Student: The target is a carboxymuconolactone decarboxylase-like domain-containing protein: MENKRLNMYKAAPELYKAMMSLENALQQTSLTPIEKELIKIRASQINGCAFCLNMHTRDARKIGETEQRIYLLNAWHEAGDLYSESEKAILRLTEEITLISKGGVSAETYQHAEKVLGVSKLAEVIMAAVVINGWNRIAISTELPID

The starting minibinder is: SHGFPNLSPAQQRQRHQQLLQDARELREMIRDLYQMRADYLAQLRQNAAQGGDPEEERRIRAMLKMVYHLIRHVKKDFRETLQMIREIEAAMRQ

Backbone model:
Amino acid sequence: MENKRLNMYKAAPELYKAMMSLENALQQTSLTPIEKELIKIRASQINGCAFCLNMHTRDARKIGETEQRIYLLNAWHEAGDLYSESEKAILRLTEEITLISKGGVSAETYQHAEKVLGVSKLAEVIMAAVVINGWNRIAISTELPID
Amino acid sequence: SHGFPNLSPAQQRQRHQQLLQDARELREMIRDLYQMRADYLAQLRQNAAQGGDPEEERRIRAMLKMVYHLIRHVKKDFRETLQMIREIEAAMRQ
Repeated sequence: MENKRLNMYKAAPELYKAMMSLENALQQTSLTPIEKELIKIRASQINGCAFCLNMHTRDARKIGETEQRIYLLNAWHEAGDLYSESEKAILRLTEEITLISKGGVSAETYQHAEKVLGVSKLAEVIMAAVVINGWNRIAISTELPID
Repeated sequence: SHGFPNLSPAQQRQRHQQLLQDARELREMIRDLYQMRADYLAQLRQNAAQGGDPEEERRIRAMLKMVYHLIRHVKKDFRETLQMIREIEAAMRQ
């Protein structure tokens, strides 16, 4: 018999609902819909979360993201002006938060993001990255299949 | 999932009871998720009645999208569980 992993909503409904509450709070931030999907897609690429990648690339297309920007996102720092300076600051910060064990978030990345985004939006990016990494870890740990 | 005909009659009965319980729990989860969807749909109606704040509409629709994806996942699990119940019931009739 193939070993099926737990369904988190069934196993820990209140904890799952708390994750949903965090997501709801992120919908009330100053982050644009495109900025949110960039954070979600980039973190999901790094973590290798197929469930989250499938969902968020689909969502990004629905709000007007281009195939070129989605396809090249894993190489964004080689893509010139395809991404704005604000988007590059967001992406670099997201990468370092996702790869936290590789040395944390560097002072250069933090200071540049603070300069470009301001303190309030910097906080929102940090929390968006934390939340998508949480979703990635849930989906990967429970082997959620793509739909 | 393979191996149901290879189980002893006692093992088949035990596995069958596990699958029936799983199906009941999945059905309850689907009911709870539809209630959650209904609650967000009510919020959407209330927002429209209060002038239709587009930021609030986007928030509610994002949450509905989440609930929809969860419903799809749980329904897929439910269908697979029902199929396994049919398979083990066929094996038990041997």

How does it sit?

Tutor: Two helices lie against the target. The first meets target Y9, K10 and M20. The second sets M63, M66 and L70 against a largely hydrophobic patch including target Y9, Y16, M20 and W135, with salt bridges around it. Every structure and binding effect we discuss is computed rather than measured.

Student: The first step is E25D. Binder E25, in helix 1, rests against target K10 and forms a salt bridge with it. I only have budget for predicted improvements. Does it qualify?

Tutor: It doesn't; predicted binding goes down, and no reliable pose emerges. Aspartate keeps the charge but is one carbon shorter, so it may reach the lysine less easily.

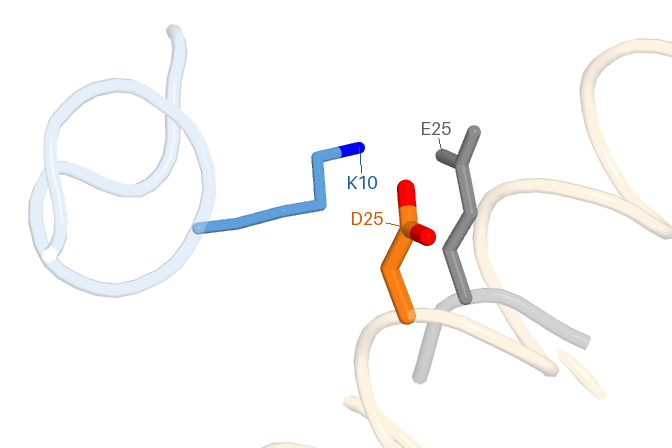
E25D beside target K10, with the old side chain gray, the new one orange and the target's residues blue. In every panel, a dashed line is a polar contact in that particular model; the text follows the consensus of the predictions, so the two can differ.

Student: In helix 2, R59 hydrogen-bonds to target N24 and lies along Q27 and Q28, while binder K76 grazes target P145 and I146. Does R59L+K76V lose predicted affinity?

Tutor: Yes, it does, and its placement is uncertain. Leucine cannot make arginine's hydrogen bond, which may matter, but either swap could be responsible.

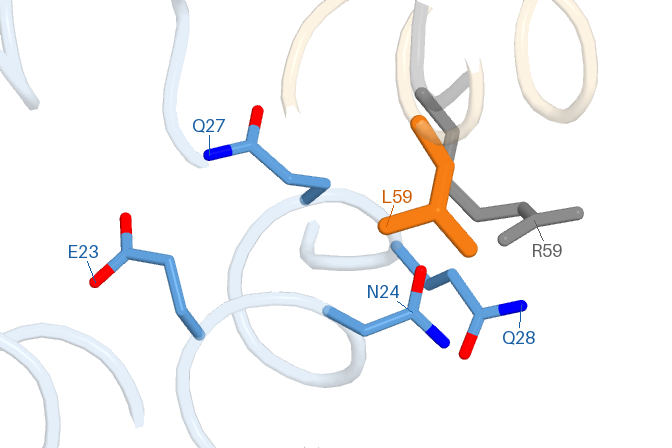
R59L laid onto the earlier design's pose, near target E23, N24, Q27 and Q28.

Student: Does R59T alone, at that same contact with target N24, weaken or strengthen modelled binding?

Tutor: It weakens it, leaving no dependable pose. Threonine is polar but short, so arginine's reach or charge probably counts. The starting design remains the baseline.

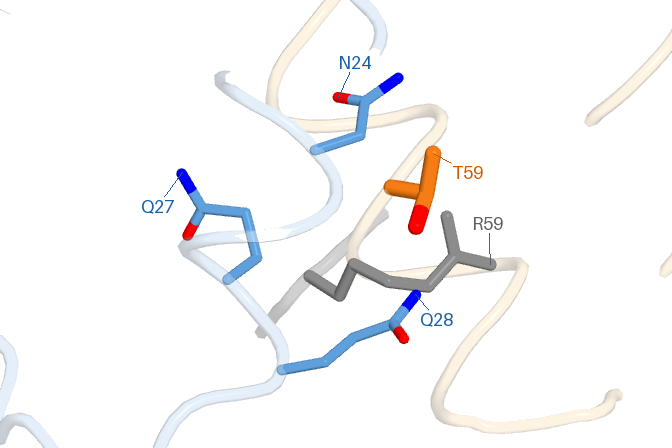
R59T with target N24, Q27 and Q28.

Student: H69, in helix 2, leans on target M55. Would you classify H69F as affinity-enhancing, affinity-reducing or neutral?

Tutor: Affinity-enhancing in the prediction, and it becomes the baseline. F69 settles against target F51, although binder M36 eases off target M20 and binder H73 leaves target L144. A nonpolar ring likely suits this greasy spot better than histidine.

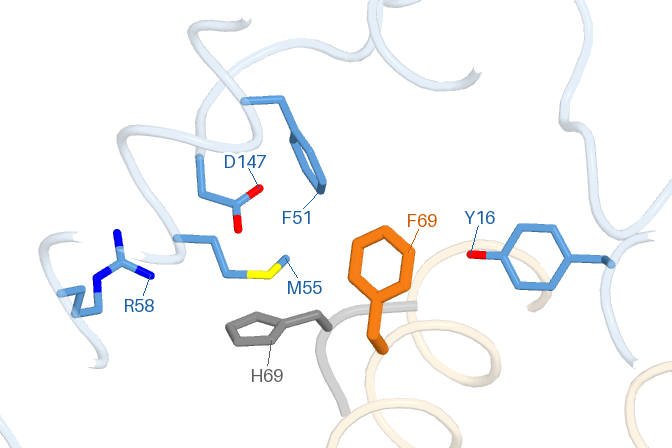
H69F among target Y16, F51, M55, R58 and D147.

Student: Now M36, in helix 1, only brushes target Y9, K17 and M20, and binder F69 meets target F51. Frankly, is M36E+F69Q bad news?

Tutor: Yes, predicted binding suffers badly, with no trustworthy pose. Both swaps put polar groups near hydrophobic surface, a plausible cause, though their effects cannot be separated.

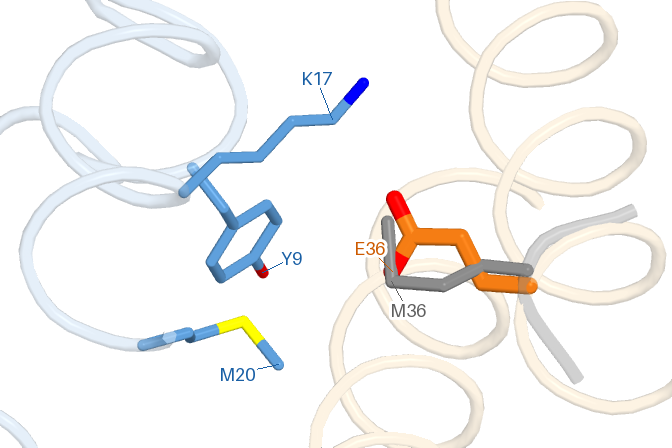
M36E with target Y9, K17 and M20.

Student: E56, in helix 2, has no lasting contact with the target. True or false: E56K makes a weaker predicted binder.

Tutor: True, far weaker in the model, and its position is unresolved. The contacts don't explain this. Reversing the charge might disturb the binder's own fold or longer-range electrostatics.

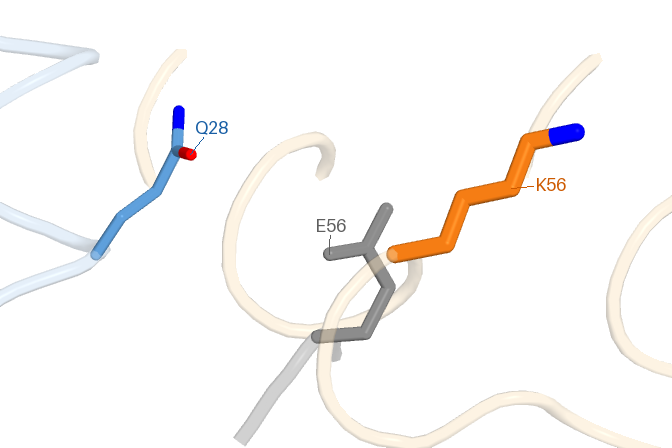
E56K near target Q28.

Student: M29, in helix 1, lies against target K10. Does M29A earn a place in my budget?

Tutor: It does; predicted binding goes up sharply, and the baseline now carries M29A+H69F. A29 nestles against target Y9, while target K10 gains a salt bridge to binder D22 and recovers its starting one to E25. Removing bulk probably lets the helix sit closer and frees the lysine to meet those acids.

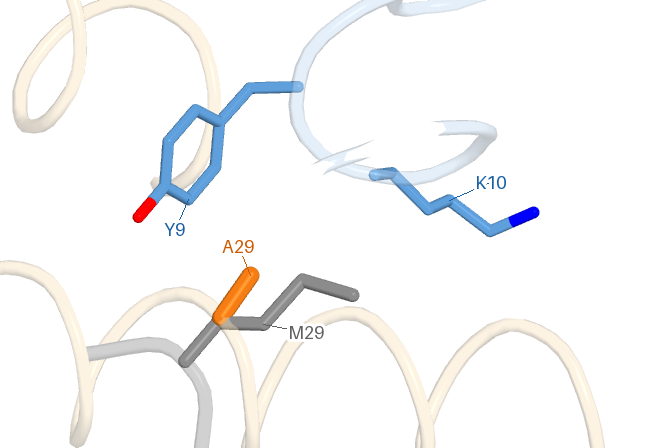
M29A beside target Y9 and K10.

Student: F78, in helix 2, makes no consistent target contact. Does F78L lose affinity?

Tutor: No, predicted affinity is roughly preserved. Leucine also stays clear of the target, which may explain the tolerance, though binder V74 slips off target Y9. The baseline keeps F78.

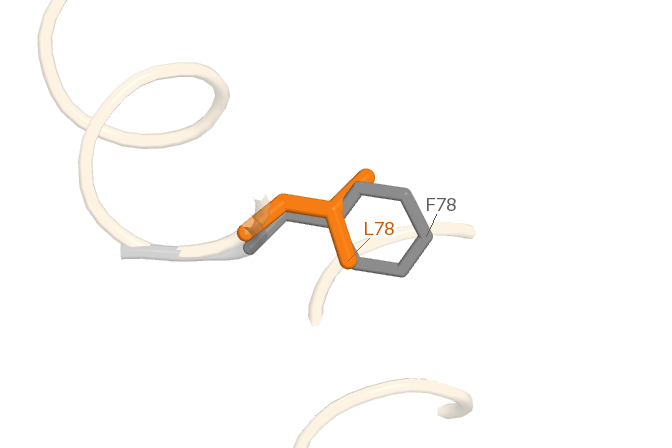
F78L, with no target residue close enough to draw.

Student: L33, in helix 1, presses on target Y9. Does L33Y weaken or strengthen binding?

Tutor: It greatly weakens predicted binding, and the variant cannot be placed with confidence. Tyrosine's larger ring and hydroxyl probably crowd a space that leucine fits.

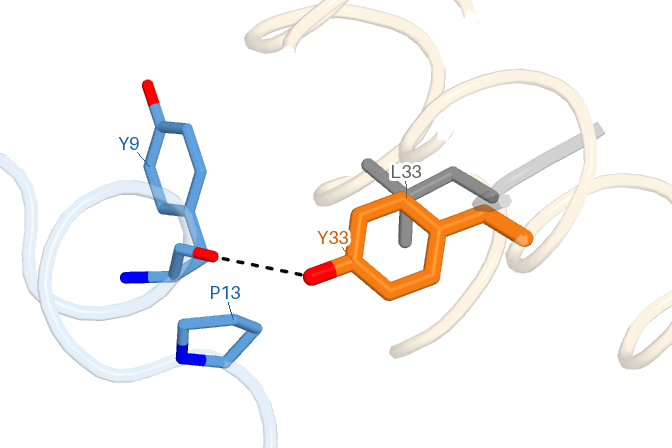
L33Y with target Y9 and P13.

Student: Its neighbor D32 hydrogen-bonds to target Y9 and forms a salt bridge with target K17. How would you classify D32F?

Tutor: Strongly affinity-reducing, as computed, with no settled pose. Phenylalanine can make neither polar interaction, the likely reason for the loss.

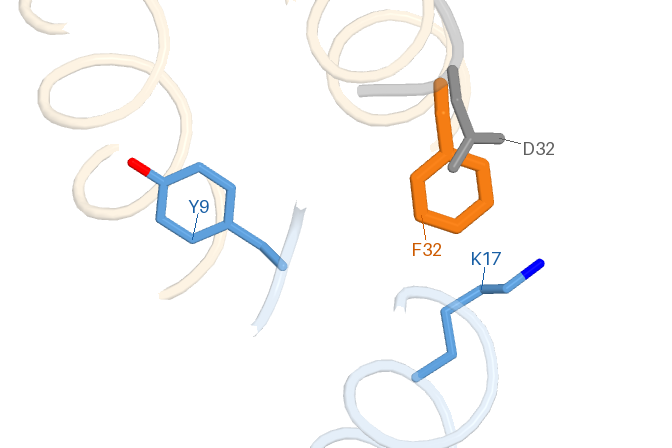
D32F with target Y9 and K17.

Student: D77, in helix 2, pairs its charge with target K4 and hydrogen-bonds to target N7. Is D77W bad news?

Tutor: Yes, modelled binding suffers. Tryptophan spreads across target K4, R5, L6 and N7, and binder H73 regains target L144. That added contact apparently cannot repay the lost salt bridge and hydrogen bond, so D77 stays.

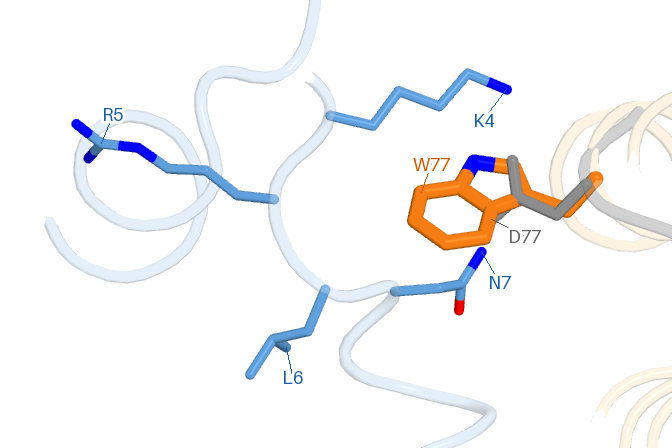
D77W beside target K4, R5, L6 and N7.

Student: Binder H2, in a loop, skims target M1, while M63, in helix 2, sits against target M20 and N24. True or false: H2N+M63E makes a weaker binder.

Tutor: True, it is predicted to be much weaker, with no reliable pose. I suspect the cost of burying a charge against target M20, but this step does not isolate M63E.

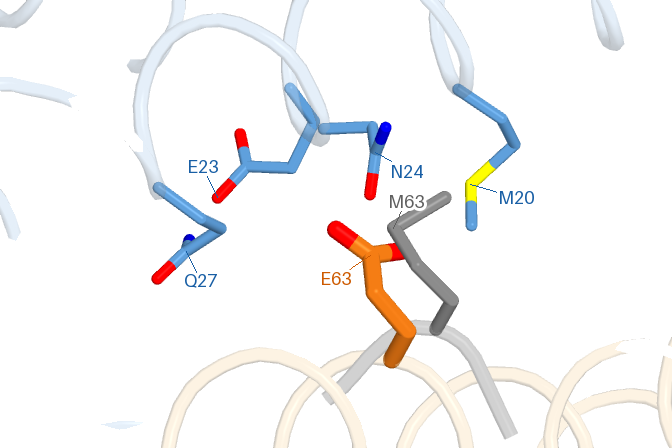
M63E among target M20, E23, N24 and Q27.

Student: What about H2M alone, at that glancing contact with target M1? Does it qualify for my budget?

Tutor: It doesn't; predicted binding is flat, so H2 stays. Methionine likewise only skims target M1, suggesting this loop position contributes little.

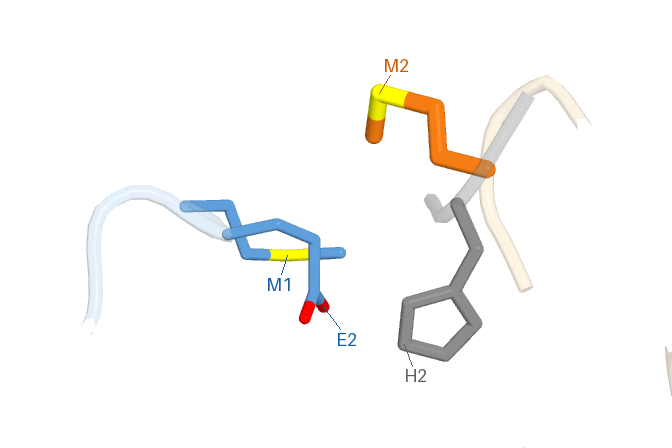
H2M near target M1 and E2.

Student: L26, in helix 1, touches target K10, and V74, in helix 2, touches target Y9. Does L26Y+V74N lose affinity?

Tutor: No, it gains predicted affinity, and both swaps join the baseline. Y26 lies against target N7 as well as K10, and N74 hydrogen-bonds to N7. Engaging that loop residue may outweigh a new close approach between two acids, binder E80 and target E2. Neither swap can take the credit alone.

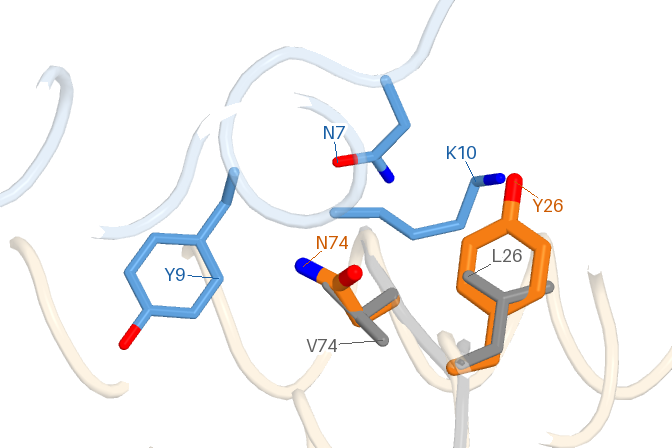
L26Y+V74N with target N7, Y9 and K10.

Student: Q50, in helix 1, has no persistent partner on the target. Does Q50A weaken or strengthen binding?

Tutor: Neither; predicted binding is steady. Alanine finds no partner either, presumably because the position lies away from the interface. The baseline keeps Q50.

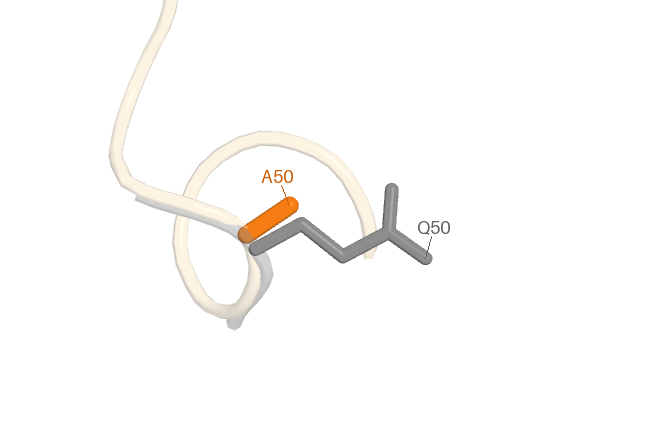
Q50A, with no target residue near enough to show.

Student: Binder N74 hydrogen-bonds to target N7, and E80, further along helix 2, forms a salt bridge with target K4 while sitting near target E2. How would you classify N74V+E80D?

Tutor: Neutral in the prediction, so the baseline stands. V74 returns to target Y9, and D80 keeps the K4 bridge without the close approach to E2. This hints that Y26 matters more than N74, although E80D could be offsetting a loss.

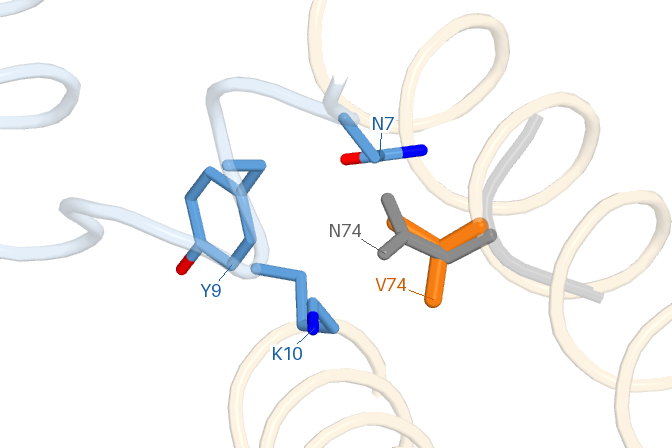
N74V with target N7, Y9 and K10.

Student: Which design ranks best overall?

Tutor: The one carrying L26Y+M29A+H69F+V74N, predicted to bind far better than the start, with a confidently modelled interface: SHGFPNLSPAQQRQRHQQLLQDAREYREAIRDLYQMRADYLAQLRQNAAQGGDPEEERRIRAMLKMVYFLIRHNKKDFRETLQMIREIEAAMRQ

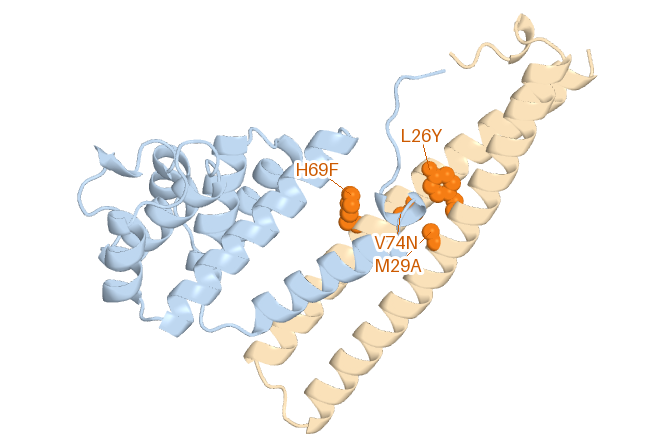
The final complex, with the target pale blue, the binder pale orange and the side chains that differ from the start as orange spheres.

Student: So what does this target want from a binder?

Tutor: The predictions favor a snug nonpolar center bordered by matched polar groups. On helix 1, that means a small side chain at 29 and leucine at 33 against target Y9, with acids facing the target's lysines: D22 and the longer E25 for K10, and D32 for K17.

On helix 2, they favor phenylalanine at 69 against target F51, arginine at 59 by target N24, and aspartate at 77 for target K4 and N7. Binder Y26 and N74 are favored together around that N7, though valine at 74 serves about as well alongside D80. Binder M36, M63, M66 and L70 cover the patch around target M20, with the case for the latter two resting on contacts alone.

They disfavor bulk at 29, tyrosine at 33, shorter side chains at 25 and 59, aromatics replacing the acids at 32 and 77, and lysine at 56. Acids at 36 and 63 also look risky, though that evidence comes only from paired swaps.